Designing a minibinder against acylphosphatase

How can a helix grip a loop whose main polar groups belong to its backbone? This site on acylphosphatase offers a glycine-rich loop flanked by positive charges and aromatic rings. A binder must compensate for the water it strips from the polar groups while covering the nonpolar surfaces beside them.

The target sequence is: MNQTKPVKKHVYISGRVQGVGFRSFLKSNAARIGINGWVKNLPDGRVEAVFAGEKEKVARILQLAKEGPAWARVDNIEEEDQPYKNDYNGFKIKF

The starting binder, 83 residues long, is: QNLDEYYFMFDQANDVLELALKSKDEEKIKNFAKSKIKKIKKKLGNLSKKTLKKFLSKVLKDLDIDDEELKEKVAKIMMEALN

Structure prediction before any mutation:
């Protein structure tokens, strides 16, 4: 059965991913697609994000994250499913 | 219009905002902002100063923070560092 219930993915993005517009790229695309959650830079150089929304929309933002903005080089994305709890209002850059 | 320049500038502005959230040392914030503006000018040197100012102004207006006073402080500091 095709499920329309929202999903939540917690991800860690590795590579040349900080200082290249990645957080802004994700925020802009998440807003356009209709994804809730957040994105932040980690002290270890990775980008951490949570994408929450419809399964197909989350798959779309994950594909965009794999591509990254023009000056990024994405080496790896670690993904972890999490229980959806409707905890987010919009998509925000966290600190 | 190339969105990559906008995204890049937004990331620099968010770094300054993060420092301003965690520190009240205004001189430290101003020096950090100057370093970010230097990075912007180096990376986006193919854009005119007018275009840089226009993009940066929009980026600073779009900062997503509830504290309007801090948002205006960061915006003022970064625009001053640009010129």
């Amino acid at each position: 059965m095709n499920q329309t219930k929202p999903v939540k993915k917690h991800v860690y993005i590795s590579g040349r991913v900080q200082g290249v517009g990645f957080r802004s790229f994700l925020k802009s695309n998440a807003a356009r697609i209709g994804i809730n959650g957040w994105v932040k830079n980690l002290p270890d150089g990775r980008v951490e994000a949570v994408f929450a929304g419809e399964k197909e929309k989350v798959a779309r933002i994950l594909q965009l994250a794999k591509e990254g903005p023009a000056w990024a080089r994405v080496d790896n994305i670690e993904e972890e499913d999490q229980p959806y709890k409707n905890d987010y209002n919009g998509f925000k850059i966290k600190f | 219009q190339n969105l990559d320049e906008y995204y890049f500038m937004f990331d620099q502005a968010n770094d300054v905002l993060e420092l301003a959230l965690k520190s009240k040392d205004e001189e430290k914030i101003k020096n950090f902002a100057k370093s970010k503006i230097k990075k912007i000018k180096k990376k986006l040197g193919n854009l005119s100063k007018k275009t840089l100012k226009k993009f940066l102004s929009k980026v600073l207006k779009d900062l997503d923070i509830d504290d309007e006073e801090l948002k205006e402080k960061v915006a003022k500091i970064m625009m001053e560092a640009l010129n």

All structures here are modeled, so every effect on binding is a prediction rather than a measurement. Each design is made from, and compared with, the best one so far, called the parent sequence.

The first replacement is Y7E. In the binder's first helix, Tyr7 lies against target Gly21, Ser24, Phe25 and Ser28. The design is disfavored by the calculation. Glutamate reaches only Ser24 and Phe25, probably giving up the ring's broad coverage without a hydrogen bond in return.

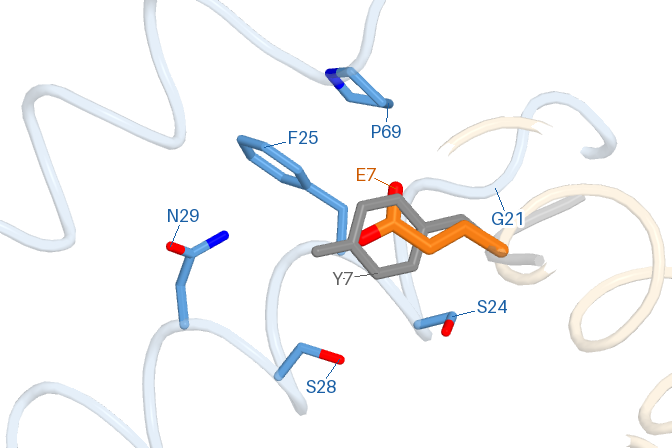
Y7E near target Gly21, Ser24, Phe25 and Ser28, with the old side chain gray, the new one orange and target residues blue. Throughout, dashed lines are the polar contacts of just the one model drawn; the text follows the consensus of the predictions, so the two can differ.

Next, E5K and Q12R alter two first-helix residues that only graze the target, Glu5 at Trp71 and Gln12 at Gly19. Predicted affinity is far lower, and the binder cannot be placed reliably. Added positive charge may be unwelcome at an already basic site, but the sparse original contacts do not explain so large an effect.

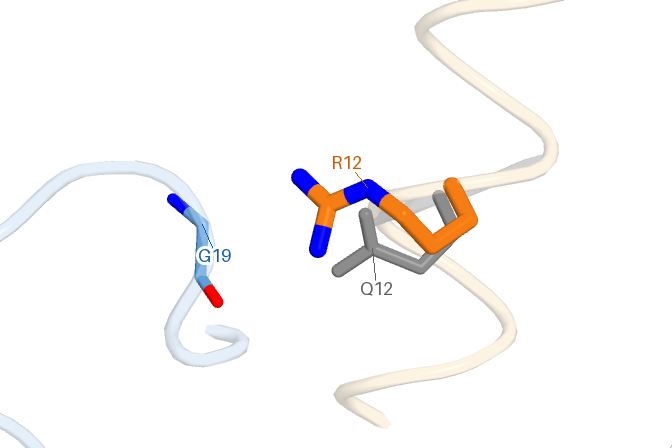
Q12R beside target Gly19, with the variant laid onto the parent's pose.

D64V replaces a binder loop aspartate that forms salt bridges with target Lys27 and Lys92. This is predicted to destabilize the complex. Valine merely brushes Lys27 and cannot pair with either charge, which likely accounts for the loss.

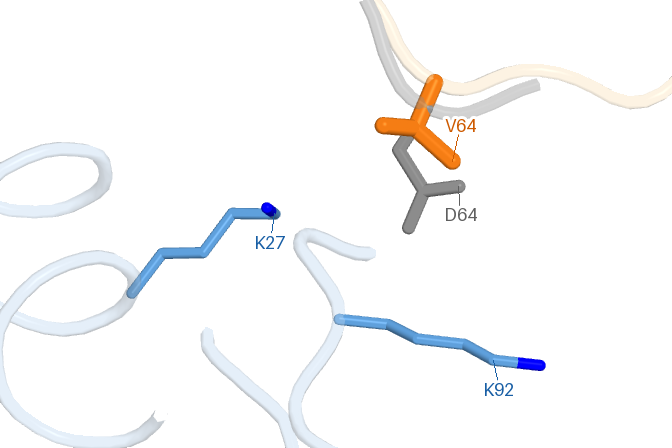
D64V with target Lys27 and Lys92.

Back in the first helix, F10R changes a phenylalanine that rests on target Ser24 and Ile93. The result is a poorer predicted binder. Arginine still touches Ser24 but brings its charge close to target Lys27. That repulsion may outweigh a new salt bridge between binder Glu18 and target Arg23.

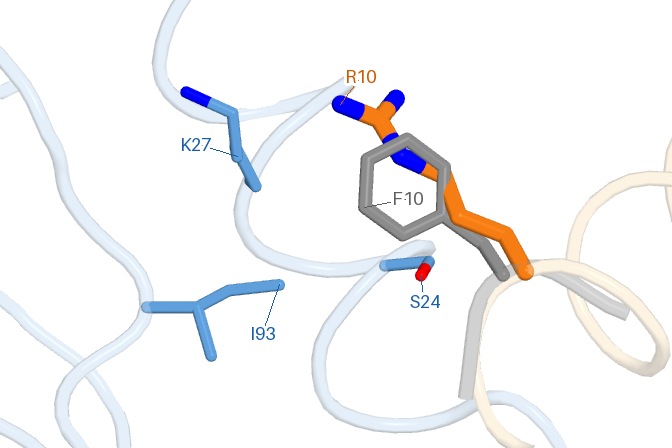
F10R among target Ser24, Lys27 and Ile93.

Y7D puts a short acid in place of the ring spanning target Gly21, Ser24, Phe25 and Ser28. Predicted affinity is essentially unchanged, and the parent sequence stays. Aspartate touches Gly21 and Ser24 and hydrogen bonds to the serine. That bond, which the longer glutamate lacks, may offset the lost surface.

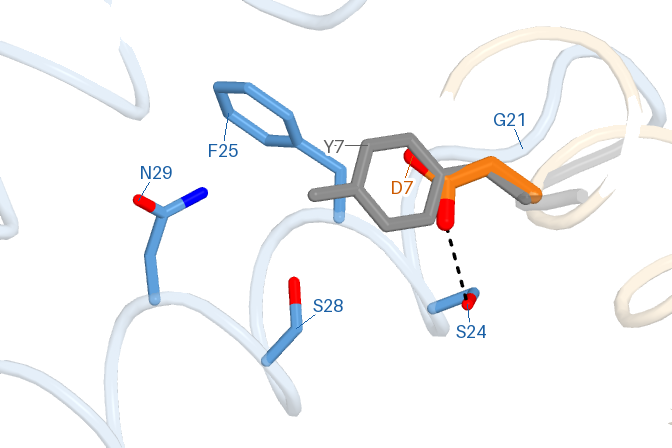
Y7D facing target Gly21, Ser24, Phe25 and Ser28.

F10H exchanges the phenyl ring on target Ser24 and Ile93 for a smaller, polar ring. The calculation strongly favors this design, which becomes the parent sequence. His10 gives up Ile93 but hydrogen bonds to Ser24, while the backbone of binder Tyr7 stops doing so. The serine hydroxyl seems to suit a compact polar partner, and histidine, usually neutral, can be one without repelling target Lys27.

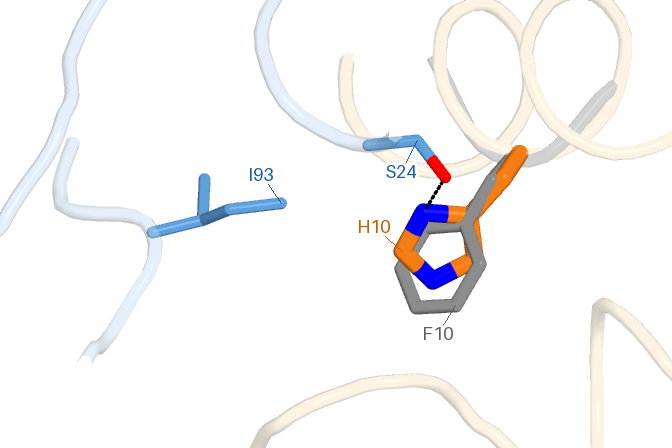
F10H beside target Ser24 and Ile93.

D4T, Y7A and Q12S come together. In the parent sequence, Asp4 touches target Ala70 and Trp71, Tyr7 covers its usual patch, and Gln12 now hydrogen bonds to the backbone of target Gly19. Predicted affinity is lower. Thr4 keeps only Trp71, Ala7 keeps only Gly21, and Ser12 has no lasting contact. The interface probably suffers from being thinned, although no single replacement can be blamed.

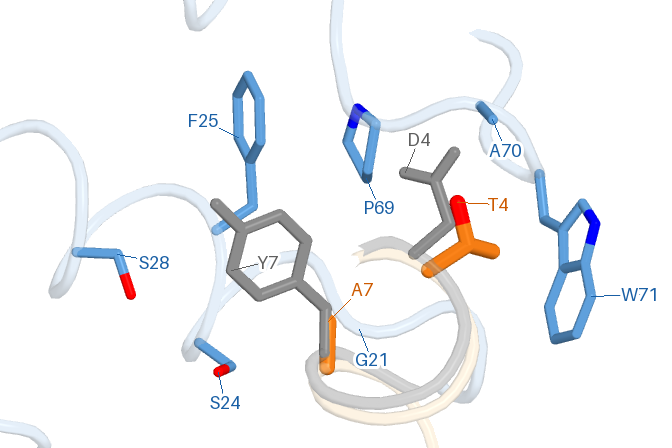
Y7A and D4T near target Gly21, Phe25, Ala70 and Trp71.

D4L, D11Y and D15W swap three first-helix acids for larger, uncharged residues. Asp4 meets target Ala70 and Trp71, and both Asp11 and Asp15 form salt bridges with target Arg23. Asp11 also hydrogen bonds to the target backbone at Gly19, Val20 and Gly21. This is a far poorer predicted binder, with no dependable bound arrangement. The loop's backbone NH groups likely cradle a small anion and cannot accommodate tyrosine, though the other replacements may contribute.

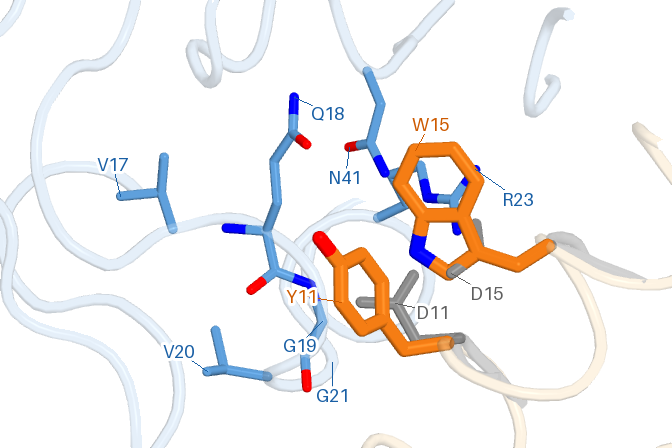
D11Y and D15W overlaid on the parent's pose, near target Gly19, Val20, Gly21 and Arg23.

D4E lengthens the acid lying against target Ala70 and Trp71, while F55L changes a third-helix residue with no persistent target contact. The pair is predicted to stabilize the complex, and both enter the parent sequence. Glu4 keeps those neighbors and hydrogen bonds to the backbone of Ala70, and binder Asp64 regains a salt bridge to target Lys92 that disappears with F10H. Longer reach is a plausible reason, but Leu55 could also act through the binder's fold.

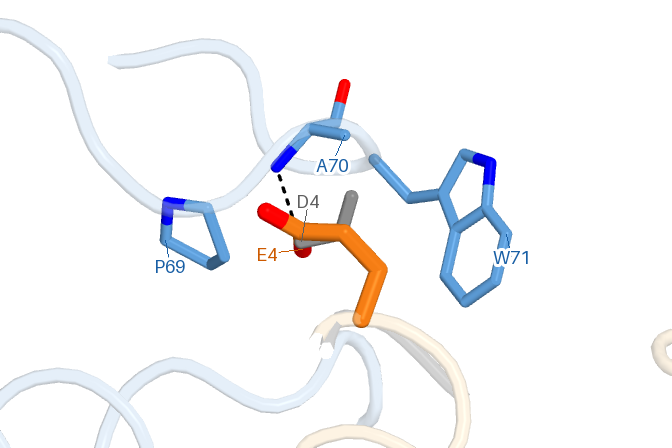
D4E with target Pro69, Ala70 and Trp71.

Another design combines E4Y, Y7F and H10I. Glu4 bonds to the backbone of target Ala70, Tyr7 covers the patch around target Phe25, and His10 bonds to target Ser24. The calculation disfavors the combination. Tyr4 settles against Phe25, Pro69 and Ala70, Phe7 preserves the ring's contacts, and Ile10 scarcely reaches Ser24. Losing the hydrogen bonds from positions 4 and 10 is the likeliest cost.

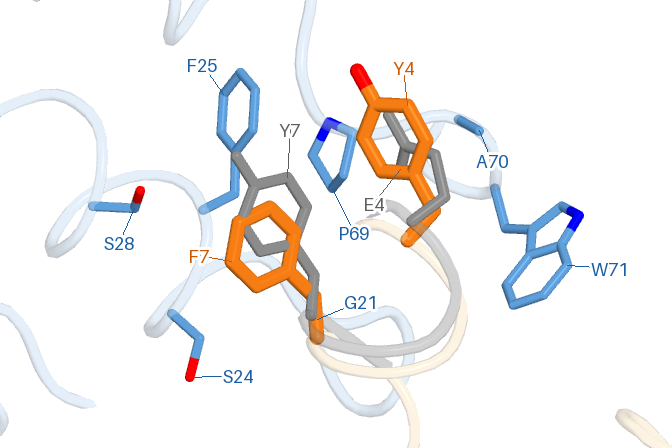
Y7F and E4Y near target Ser24, Phe25, Pro69 and Ala70.

Y7N substitutes a small amide for the ring on target Gly21, Ser24, Phe25 and Ser28. Predicted affinity drops. Asn7 hydrogen bonds to Ser24 but loses Ser28, and binder Glu4 loses target Trp71. Aspartate makes a similar bond at no net cost, so the bond alone does not decide the outcome; perhaps it is worth less now that His10 also engages the serine.

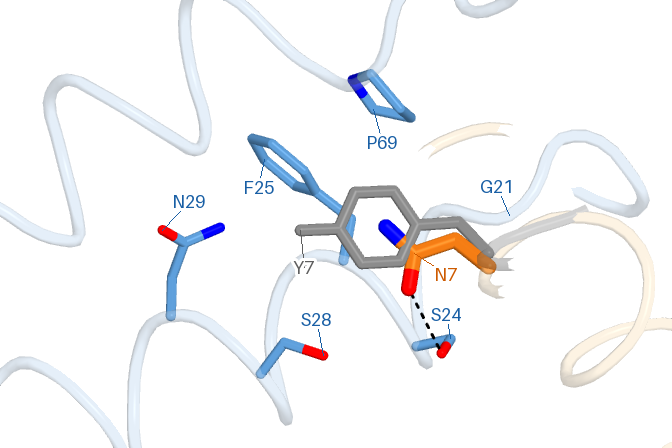
Y7N against target Gly21, Ser24, Phe25 and Ser28.

D11L and E18R replace the aspartate held by the target's glycine-rich loop and Arg23, and a glutamate lying against target Phe95. They are predicted to destabilize the complex severely, and no trustworthy placement emerges. Leucine resembles aspartate in shape, but its side chain can neither accept hydrogen bonds nor pair with arginine. Suspicion again falls on losing Asp11, although Arg18 might also repel target Arg23.

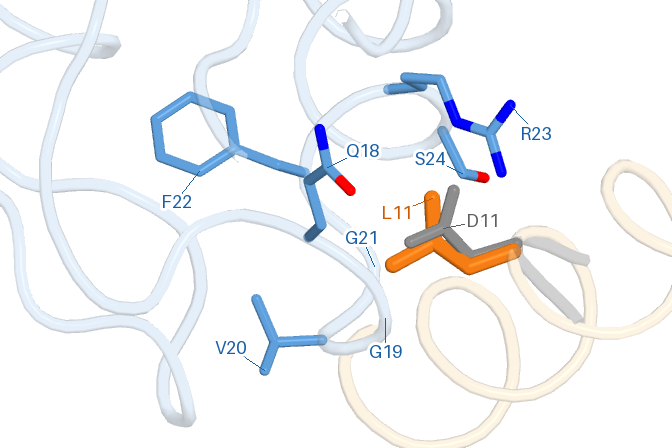
D11L superimposed on the parent's pose, beside target residues Gln18 through Ser24.

Farther along the first helix, L21M changes a leucine that touches target Phe95. The calculation shows no real preference, so leucine stays. Methionine meets the same ring, suggesting that either nonpolar chain serves here.

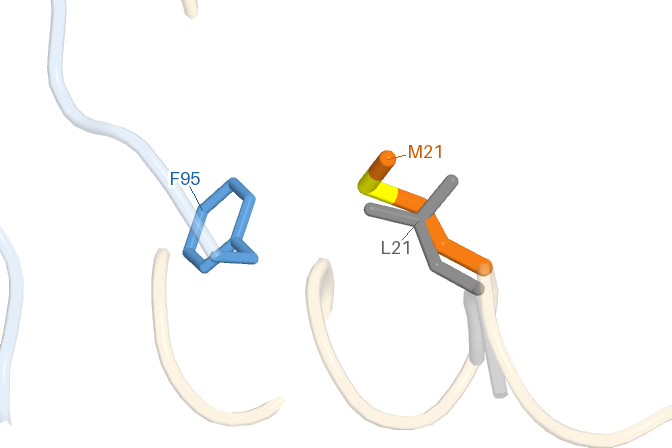
L21M next to target Phe95.

F8L, H10M and L21F alter Phe8, which sits on target Val20 and Trp71, along with the binder's partners for Ser24 and Phe95. The design is a poorer predicted binder. All three new side chains keep those neighbors, but Met10 makes no hydrogen bond to Ser24. Binder Gln12 also loses its bond to Gly19, and Asn14 leaves Phe95. The missing polar interactions may be responsible, though the effects cannot be separated.

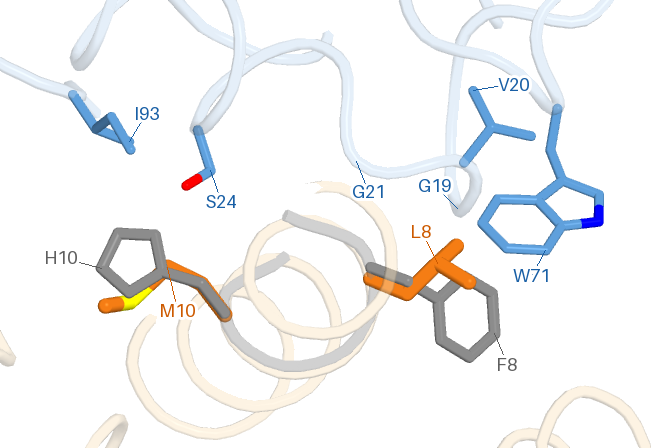
F8L and H10M with target Val20, Ser24, Trp71 and Ile93.

Q12N, K43V and I65T span three parts of the binder. Gln12 bonds to the backbone of target Gly19, Lys43 in the second helix leans on target Trp71, and loop residue Ile65 has no regular target contact. Predicted affinity is higher, and all three join the parent sequence. Asn12 keeps the bond and now nestles against Gly19, Val43 stays on Trp71, and Thr65 remains without a partner. Elsewhere, binder Tyr7 bonds to target Ser28, Asp11 adds the Phe22 backbone, and Glu18 pairs with Arg23, while Asp64 loses Lys92. A closer overall fit seems likely, with no one replacement clearly responsible.

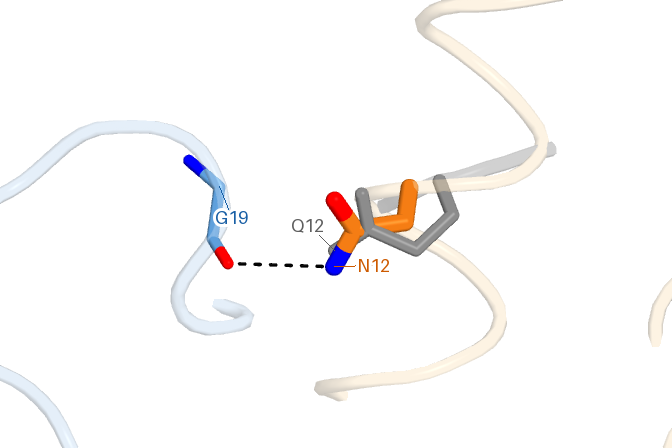
Q12N beside target Gly19.

Y7F removes the hydroxyl from the tyrosine now bonded to target Ser28, and E80K reverses a fourth-helix charge that has no steady partner on the target. Predicted affinity holds about level, and neither replacement is kept. Phe7 loses the bond but still covers Gly21, Ser24, Phe25 and Ser28, suggesting that the ring matters more than its hydroxyl.

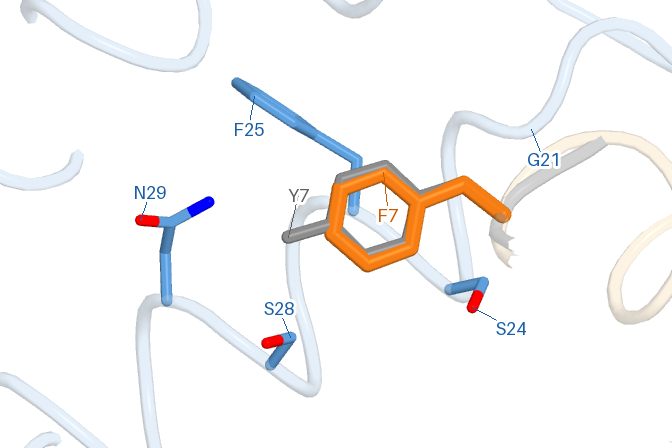
Y7F over target Gly21, Ser24, Phe25 and Ser28.

The best design overall carries D4E, F10H, Q12N, K43V, F55L and I65T, and is a far better predicted binder than the start. Its sequence is: QNLEEYYFMHDNANDVLELALKSKDEEKIKNFAKSKIKKIKKVLGNLSKKTLKKLLSKVLKDLDTDDEELKEKVAKIMMEALN

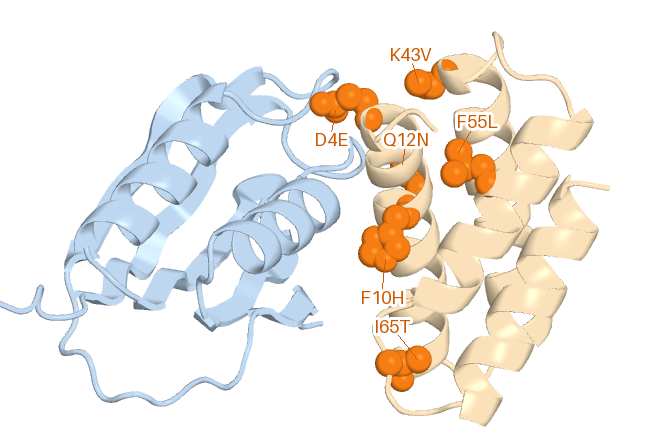
The final complex, with the target pale blue, the binder pale orange and side chains that differ from the start as orange spheres.

For this target, the predictions favor a helix with a polar center and nonpolar flanks. At the center, binder Asp11 offers a carboxylate to the target backbone from Gly19 to Phe22, and joins Asp15 and Glu18 around target Arg23. Histidine at binder position 10, bonded to Ser24, gives the clearest single gain. Glu4 and Asn12 reach the target backbone at Ala70 and Gly19, although each is favored only as part of a group.

On the flanks, the predictions favor an aromatic ring at binder position 7, with aspartate tolerated in the starting background. Binder Phe8, Val43 and Leu44 cover target Trp71, Leu17 and Leu21 cover Phe95, and an acid at binder position 64 pairs with Lys27. They disfavor designs that add positive charge along the binding helix, shrink several contacting side chains at once, or trade the polar groups at positions 10, 11 and 64 for nonpolar bulk.